Mutating a minibinder against a TfoX/Sxy family protein

The target is a TfoX/Sxy family protein from Hyphomonadaceae, possibly a single domain of it.

Target sequence: MTKQDNPFHTYVEDLFANLGRIRIRKMFGGAGVYSGEDMFALIDQDQIYVKSDDALKADLVDEGGQPFEWTNPNTGKTITMSYVSLPVNALDDRDEASGWARKALDVAVQARRAKVKSPRRTTF

Starting binder sequence: PSQEAKEAIAYLESIKNAFLKKFRKAQKIGDPKKRKEMIDFLLYMFEDVLKQFKKKVVDPFEAQGRFDDARAVAQKIEKVYDEVLKANQ

Co-folded model of the target and the binder:
């Protein structure tokens, strides 16, 4: 049995090949997608969502991306997270997908750097 | 605080409880490396949930001049975050 026994994860590794080395780590029912220590994307129900600030979110939504919603299992209510799905036209275009992923990685790197400087202030 | 702020505080308590259940499940992972990775992932997601909650609820209260409501909810966010950090020490 290989380390990655999920065909969708193999597809994601190929889709983001132009970004360089990435790692996919399984989490409860989904996965985090990392470059080094930075989680720049997540996988949920075979959908790819990339880490976004407000500007990148607007760009992705303009191309048909949908914000990721976390559902509180206790109430059924949702919270829109700082991740947005890749546009459909990127899902079979390695250059397009890696372009979005690079922007998302920049967002994740900046978020990590801001936390190192002022952990409480940058979180809330 | 207003009724709206009280409802927000109750939702934050419910969010905390949902994540505490996930953290307790993660603490039972036998492999220390996988346990740390899961805890770090859950903290990352929890922090994002709280950040989005602040943007959706606290920031509009401030913009409307409802500073007592904004303060009450922001204080609850901090309390909930501290409780989760302590639970995972």
């Amino acid at each position: 049995m290989t380390k990655q026994d999920n065909p969708f994860h193999t597809y994601v590794e190929d889709l983001f090949a132009n970004l360089g080395r990435i790692r996919i780590r399984k989490m409860f029912g989904g996965a985090g997608v990392y470059s080094g220590e930075d989680m720049f994307a997540l996988i949920d129900q075979d959908q790819i969502y990339v880490k976004s600030d407000d500007a990148l979110k607007a760009d992705l939504v303009d191309e048909g991306g949908q914000p990721f919603e976390w559902t509180n299992p206790n109430t059924g209510k949702t919270i829109t997270m700082s991740y947005v799905s890749l546009p459909v036209n990127a899902l079979d275009d390695r250059d397009e997908a890696s372009g979005w992923a690079r922007k998302a990685l920049d967002v994740a790197v900046q978020a990590r750097r801001a936390k190192v400087k002022s952990p409480r202030r940058t979180t809330f | 605080p207003s009724q709206e702020a009280k409802e927000a505080i109750a939702y934050l308590e419910s969010i905390k409880n949902a994540f505490l259940k996930k953290f307790r499940k993660a603490q039972k992972i036998g492999d220390p490396k996988k346990r740390k990775e899961m805890i770090d992932f859950l903290l990352y997601m929890f922090e994002d949930v709280l950040k989005q909650f602040k943007k959706k609820v606290v920031d509009p209260f401030e913009a409307q001049g409802r500073f007592d409501d904004a303060r009450a909810v922001a204080q609850k966010i901090e309390k909930v975050y501290d409780e989760v950090l302590k639970a995972n020490q």

All structures and binding outcomes here come from computational prediction, not measurement.

1. How would binding shift if the starting binder took on Tyr11Phe and Lys54Ala? Prediction: It would probably weaken sharply. Tyr11, in the binder's first helix, rests against target Lys77, and Phe11 also reaches target Asn72, Thr75 and Ile79. In the second helix, Ala54 still touches target Phe124, as the lysine does. The contacts do not explain so large a loss, and either mutation could be responsible. The starting design remains the parent.

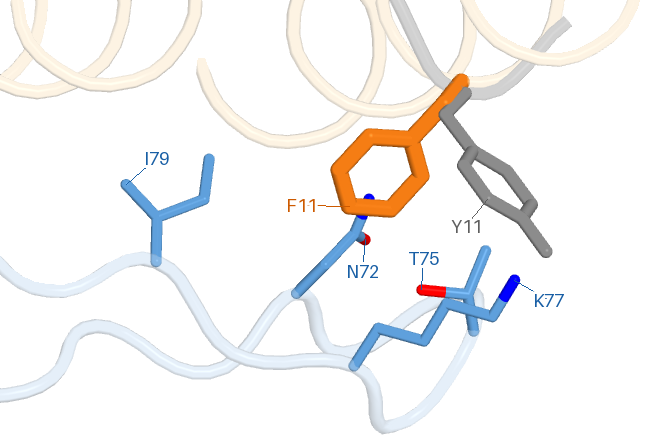
Tyr11Phe beside target Asn72, Thr75, Lys77 and Ile79, with the old side chain gray, the new one orange and target residues blue. In every panel, a dashed line is a polar contact in that particular model; only those that persist from model to model count as bonds in the text.

2. Indicate whether Phe19Leu with Tyr44Lys raises, lowers or preserves binding. Prediction: Lowers it greatly. In the parent, Phe19 lies against target Trp70, while Tyr44 touches target Met39 and hydrogen-bonds to target Tyr83. The mutant has no reliable docked arrangement. Leucine offers the tryptophan less surface, and Lys44 would put a positive charge near target Lys51; either could hurt. Neither mutation is kept.

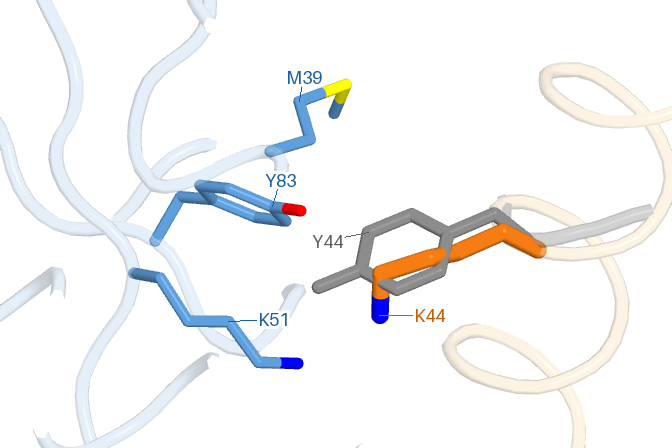
Tyr44Lys laid onto the parent's pose, with target Met39, Lys51 and Tyr83.

3. Assume Lys25Trp and Ile77Val were introduced. Is binding expected to drop? Prediction: Yes, it drops. Trp25 meets target Phe28 as the lysine does, and Val77, in the third helix, keeps the isoleucine's contact with target Phe124. Binder Lys22 replaces Ala26 against that Phe28, and binder Asp82 loses its salt bridge to target Arg120. The bulky tryptophan may disturb the local fit, but the cause is unclear. The parent stays.

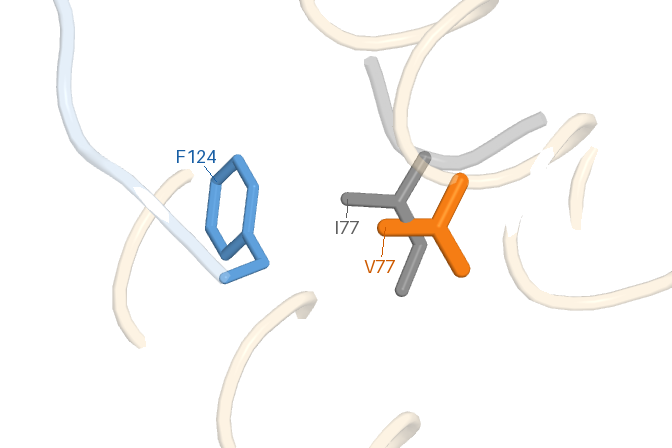
Ile77Val beside target Phe124.

4. Classify binding after Ala26Met and Lys33Glu as increased, decreased or unchanged. Prediction: Essentially unchanged. Met26 takes over the alanine's contact with target Phe28, while binder Lys25 loses its own. Lys33 sits near the like charges of target Arg23 and Arg25. Glutamate removes that repulsion but finds no lasting partner, which may be why the charge reversal brings no evident benefit. The pair is set aside.

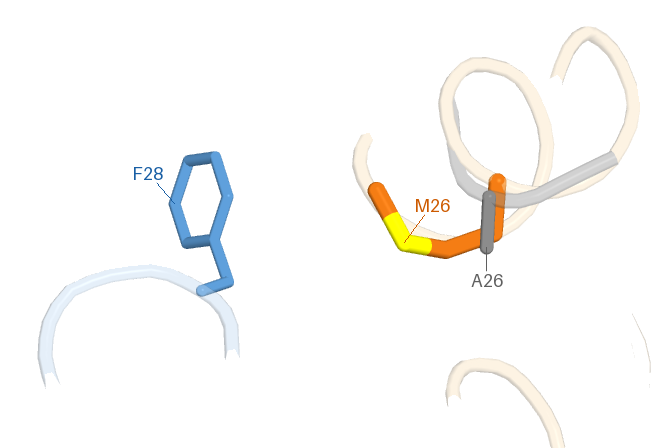
Ala26Met beside target Phe28.

5. What would happen to binding if the parent took on Asn17Ser and Lys55Asn? Prediction: It would likely weaken. Position 17 only grazes target Asn74, before and after. Lys55, however, forms a salt bridge with target Asp54 that neutral, shorter Asn55 cannot replace. Losing this charge pair is a plausible cause, although contacts near the target's C-terminus also rearrange. The parent is retained.

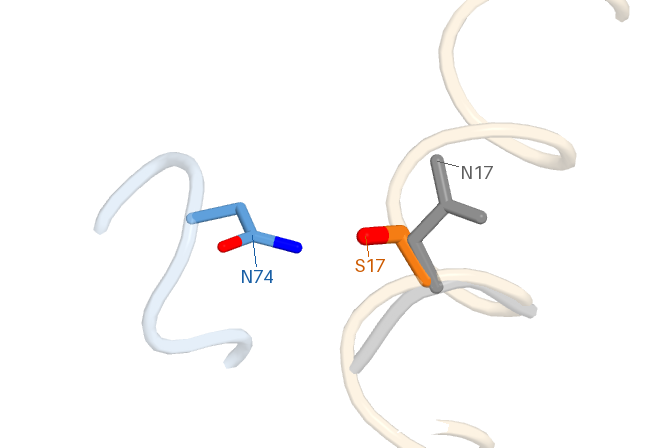
Asn17Ser beside target Asn74.

6. Indicate whether Glu47Leu with Asp48Glu raises, lowers or preserves binding. Prediction: Lowers it severely. Glu47 pairs with target Lys115. Asp48 pairs with target Lys51, sits against target Met81 and hydrogen-bonds to the side chain and backbone of target Ser82. The mutant cannot be placed on the target with confidence. Leucine removes a charge, and the longer Glu48 may overshoot the serine, so both are suspects and neither is kept.

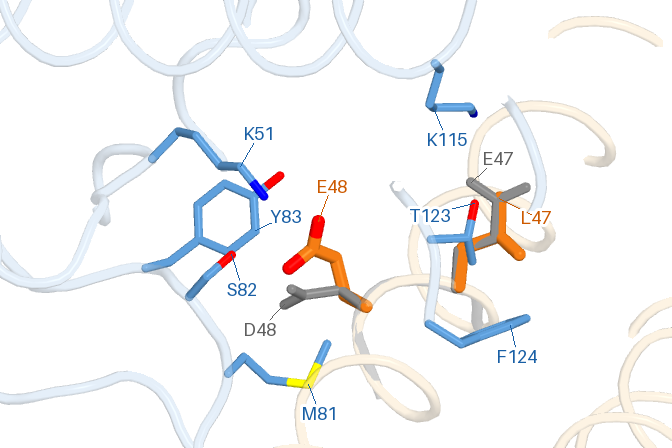
Glu47Leu and Asp48Glu laid onto the parent's pose, with target Lys51, Met81, Ser82 and Lys115.

7. Assume Lys51Leu and Gln52Asn were introduced. Is binding expected to drop? Prediction: No, it rises. Binder position 51 remains marginal, brushing target Phe124. Gln52 touches only target Met81, whereas Asn52 also reaches target Thr80 and hydrogen-bonds to target Ser82. Binder Met45 gains target Tyr83, and Glu47 hydrogen-bonds to target Thr122, though the Asp82 bridge to target Arg120 goes. The shorter amide seems to fit this strand and loop better, but removing the lysine may also help. This mutant becomes the parent.

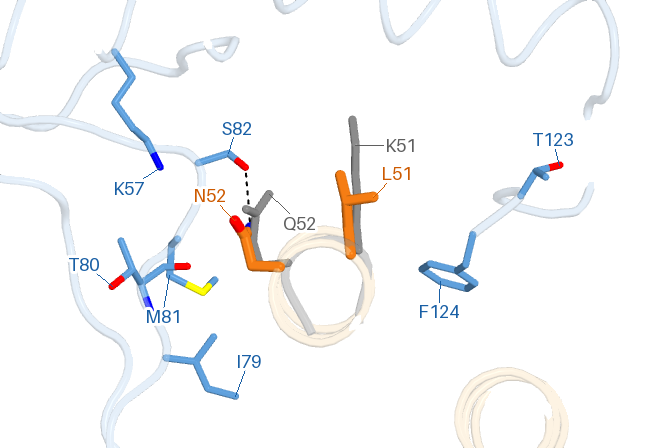
Lys51Leu and Gln52Asn with target Thr80, Met81, Ser82 and Phe124.

8. Classify binding after Asp48Ala and Lys56Arg as increased, decreased or unchanged. Prediction: Greatly decreased. No dependable complex emerges. Lys56 has no stable target partner in the parent, and arginine preserves its charge, whereas Ala48 cannot make the aspartate's hydrogen bonds to target Ser82. Together with mutant 6, this suggests that position 48 needs both the carboxylate and its short reach. The parent is unchanged.

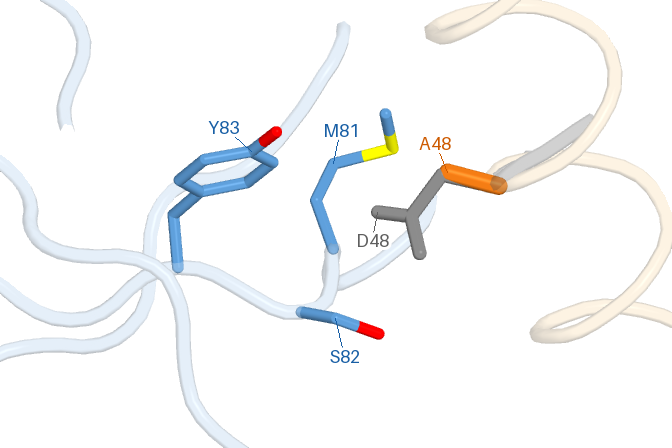
Asp48Ala laid onto the parent's pose, with target Met81, Ser82 and Tyr83.

9. How would binding shift with Ile15Met and Glu78Met? Prediction: It would probably weaken a great deal. Ile15 lies against target Trp70 and Ile79, while Met15 keeps only the tryptophan. Glu78 forms a salt bridge with target Arg121, which Met78 merely grazes. A flexible methionine may fill the hydrophobic site less well than branched isoleucine, but this mutant cannot separate that from the lost charge. Both mutations are dropped.

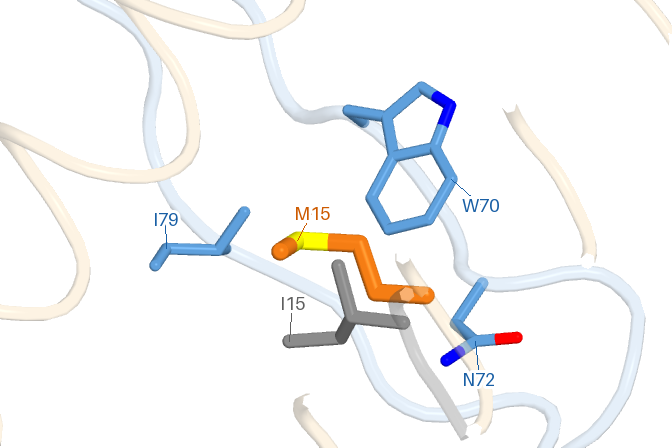
Ile15Met with target Trp70, Asn72 and Ile79.

10. Indicate whether Tyr11Glu with Tyr44Glu raises, lowers or preserves binding. Prediction: Raises it. In this parent, Tyr11 leans on target Asn72, Thr75, Lys77 and Ile79; Glu11 hydrogen-bonds to the asparagine and threonine and stays against the lysine. Glu44 gives up target Met39 but turns the tyrosine's hydrogen bond with target Lys51 into a salt bridge, and bonds to target Tyr83. Binder Phe53 replaces Ile15 against target Ile79, and Lys56 reaches the backbone of target Thr78. Both carboxylates appear suited to their polar, lysine-bearing sites, though their shares of the gain are unknown. This mutant is the new parent.

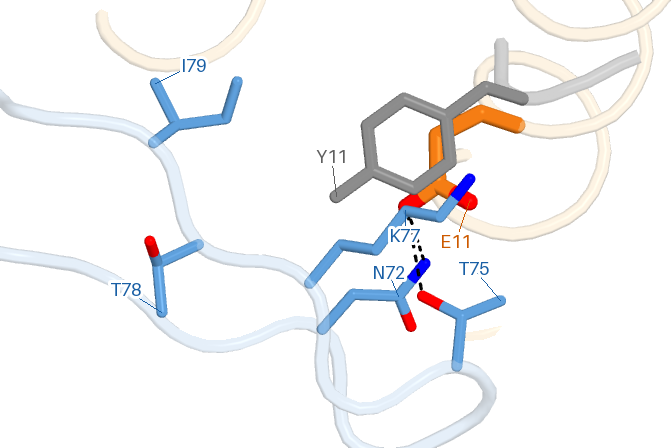
Tyr11Glu with target Asn72, Thr75, Lys77 and Ile79.

11. Assume Ala18Glu and Val49Ile were introduced. Is binding expected to drop? Prediction: No, it stays about level. Glu18 remains against target Pro73 and adds a hydrogen bond to target Asn74, but binder Ser14 loses its backbone bond to that residue, so the exchange may cancel out. Ile49 touches target Trp70 and Met81 just as valine does. The parent stays.

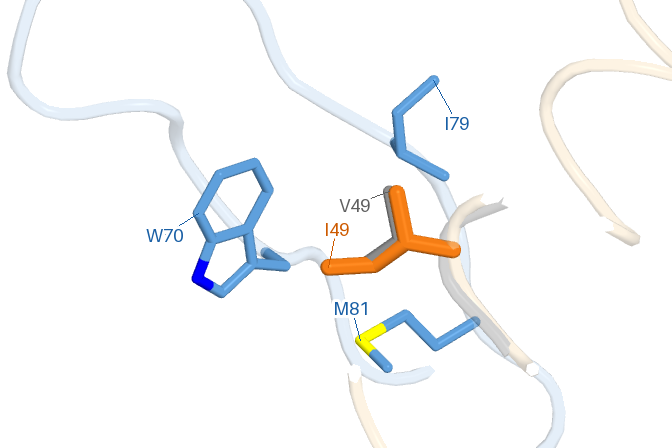
Val49Ile with target Trp70, Ile79 and Met81.

12. Classify binding after Glu78Tyr and Asp82Glu as increased, decreased or unchanged. Prediction: Roughly unchanged. Both original residues form salt bridges with target Arg121, and neither replacement does. Tyr78 instead lies against target Phe124 and hydrogen-bonds to its backbone, while Glu82 skims target Arg120. Either the new contacts compensate or these bridges contribute little. The pair is not adopted.

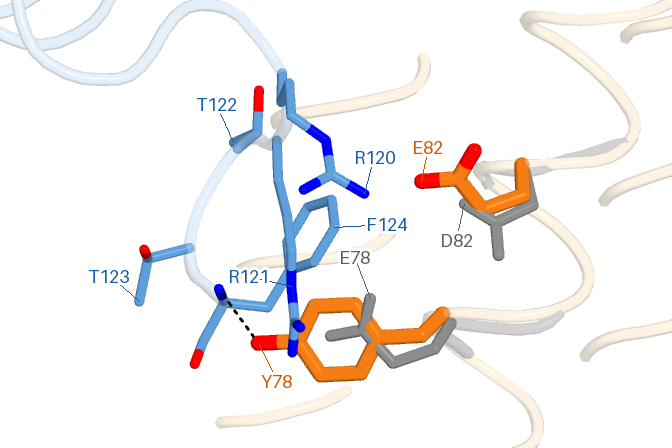
Glu78Tyr and Asp82Glu with target Arg120, Arg121 and Phe124.

13. How would binding respond to Glu11Lys and Asn17Leu? Prediction: It would likely weaken. Leu17 hardly touches target Asn74, like the asparagine before it. Lys11 loses the glutamate's hydrogen bonds to target Asn72 and Thr75 and finds no stable contact, and several neighboring contacts revert to their pattern before mutant 10. Lysine cannot accept those bonds and may be repelled by target Lys77, making it the likelier cause. The parent keeps Glu11 and Asn17.

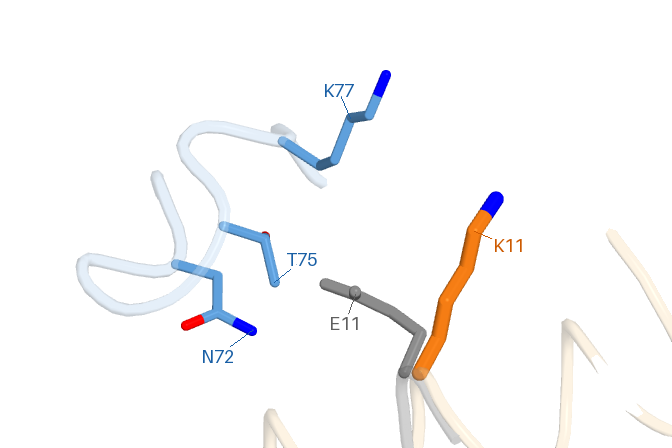
Glu11Lys with target Asn72, Thr75 and Lys77.

14. Indicate whether Leu42Val with Ile77Asn raises, lowers or preserves binding. Prediction: Largely preserves it. Binder Val42 still reaches target Phe28 despite being smaller than leucine. Asn77 all but loses the isoleucine's contact with target Phe124, which other binder residues continue to cover. That tolerance hints that Lys25Trp was the more harmful part of mutant 3, though the parent differed. Neither mutation is carried forward.

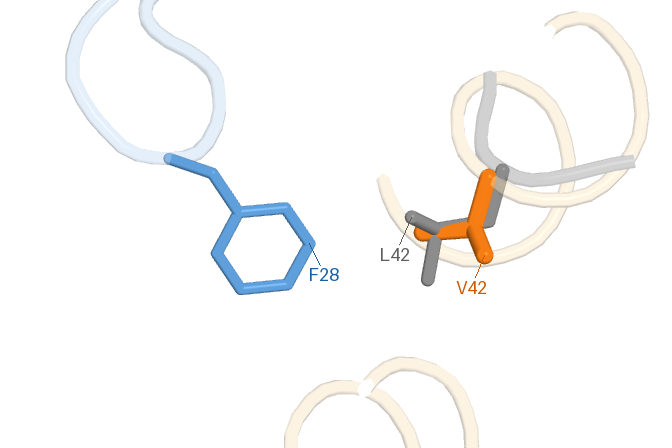
Leu42Val beside target Phe28.

15. Assume Leu51Glu and Asp82Trp were introduced. Is binding expected to drop? Prediction: No, it holds roughly steady. Binder Glu51 touches target Phe124 as leucine does, and Trp82 trades the salt bridge with target Arg121 for contact with target Arg120. Position 51 apparently need not be hydrophobic, which fits Asn52 being the main contributor in mutant 7 without proving it. The parent is retained.

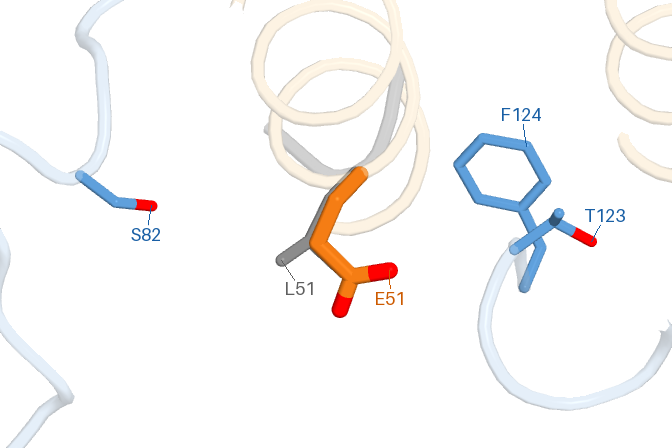
Leu51Glu with target Ser82, Thr123 and Phe124.

16. Classify binding after Lys25Asn and Met38Phe as increased, decreased or unchanged. Prediction: About unchanged. Asn25 gives up the lysine's faint contact with target Phe28. Phe38 covers target Met27 and Phe28 as methionine does, and binder Phe41 now reaches that phenylalanine too. This patch seems to accept either hydrophobic side chain. The parent stands.

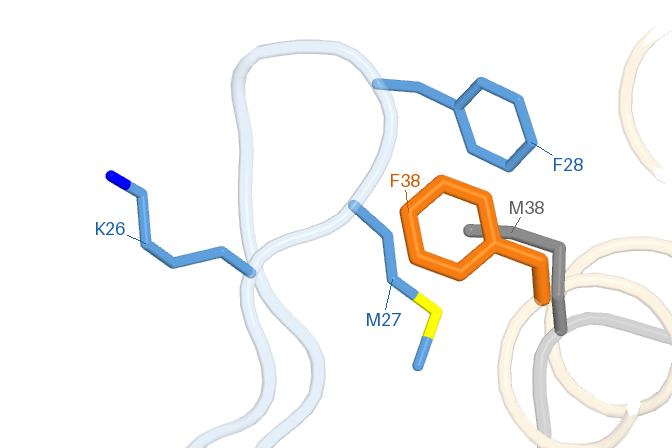
Met38Phe with target Lys26, Met27 and Phe28.

17. How would binding shift with Leu50Val and Glu78Val? Prediction: It would probably not shift much. Val50 keeps the leucine's contact with target Phe124, while Val78 loses the salt bridge to target Arg121 and gains nothing in return. The bridge therefore looks dispensable, pointing to Ile15Met as the main problem in mutant 9. Neither valine is kept.

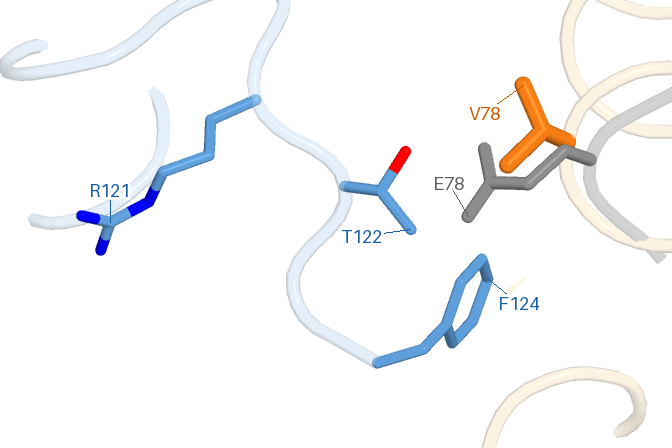
Glu78Val with target Arg121, Thr122 and Phe124.

18. Indicate whether Ile15Pro with Leu50Ile raises, lowers or preserves binding. Prediction: Lowers it sharply. Pro15 still touches target Trp70, and Ile50 still touches target Phe124, but binder Glu11 loses its hydrogen bonds to target Asn72 and Thr75. Proline lacks the backbone NH that a helix needs and probably distorts the turn carrying Glu11. Since position 50 tolerates valine, the proline is the likelier cause. The parent stays.

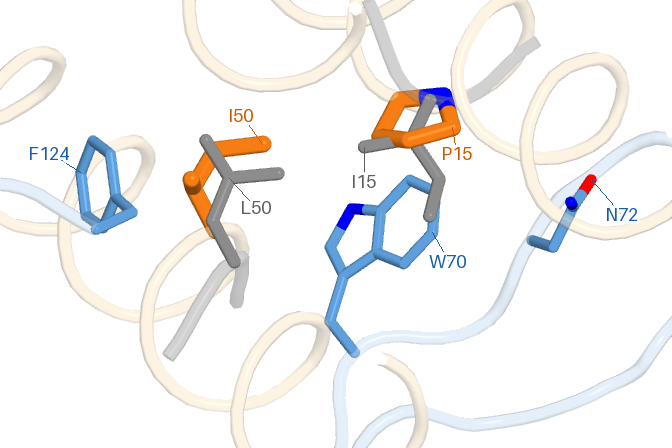
Ile15Pro and Leu50Ile with target Trp70, Asn72 and Phe124.

The best design overall is mutant 10, which carries Tyr11Glu, Tyr44Glu, Lys51Leu and Gln52Asn. Its interface is modelled with confidence, and it is predicted to bind far better than the starting design.

Final binder sequence: PSQEAKEAIAELESIKNAFLKKFRKAQKIGDPKKRKEMIDFLLEMFEDVLLNFKKKVVDPFEAQGRFDDARAVAQKIEKVYDEVLKANQ

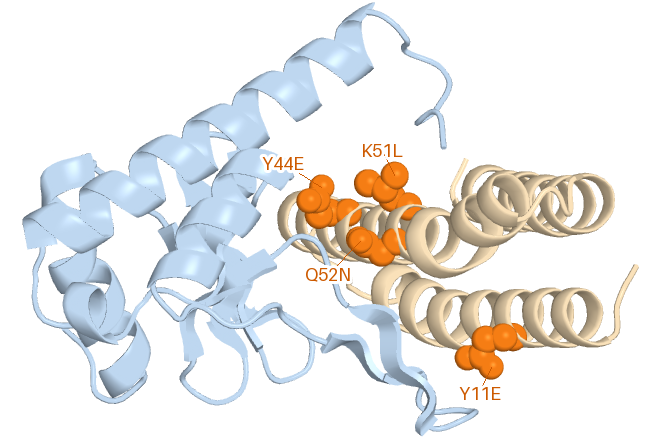
The final complex, with the target pale blue, the binder pale orange and side chains that differ from the start as orange spheres.

The predictions favor short polar side chains, Asp48 and Asn52, facing target Ser82, and carboxylates at binder positions 11, for target Asn72 and Thr75, and 44, for target Lys51 and Tyr83. They also support keeping Glu47 opposite target Lys115 and Lys55 opposite target Asp54. Target Trp70 is covered by hydrophobic Ile15, Phe19 and Val49, and the target's Met27 and Phe28 patch by binder positions 38, 41 and 42, where some change in size is tolerated. Binder positions 50, 51, 77, 78 and 82, facing the target's C-terminal tail, are fairly permissive. Because every mutation comes paired with another, these assignments are inferences. The changes most worth avoiding appear to be lysine at 11 or 44, methionine or proline at 15, and lengthening or removing the carboxylate side chain of Asp48.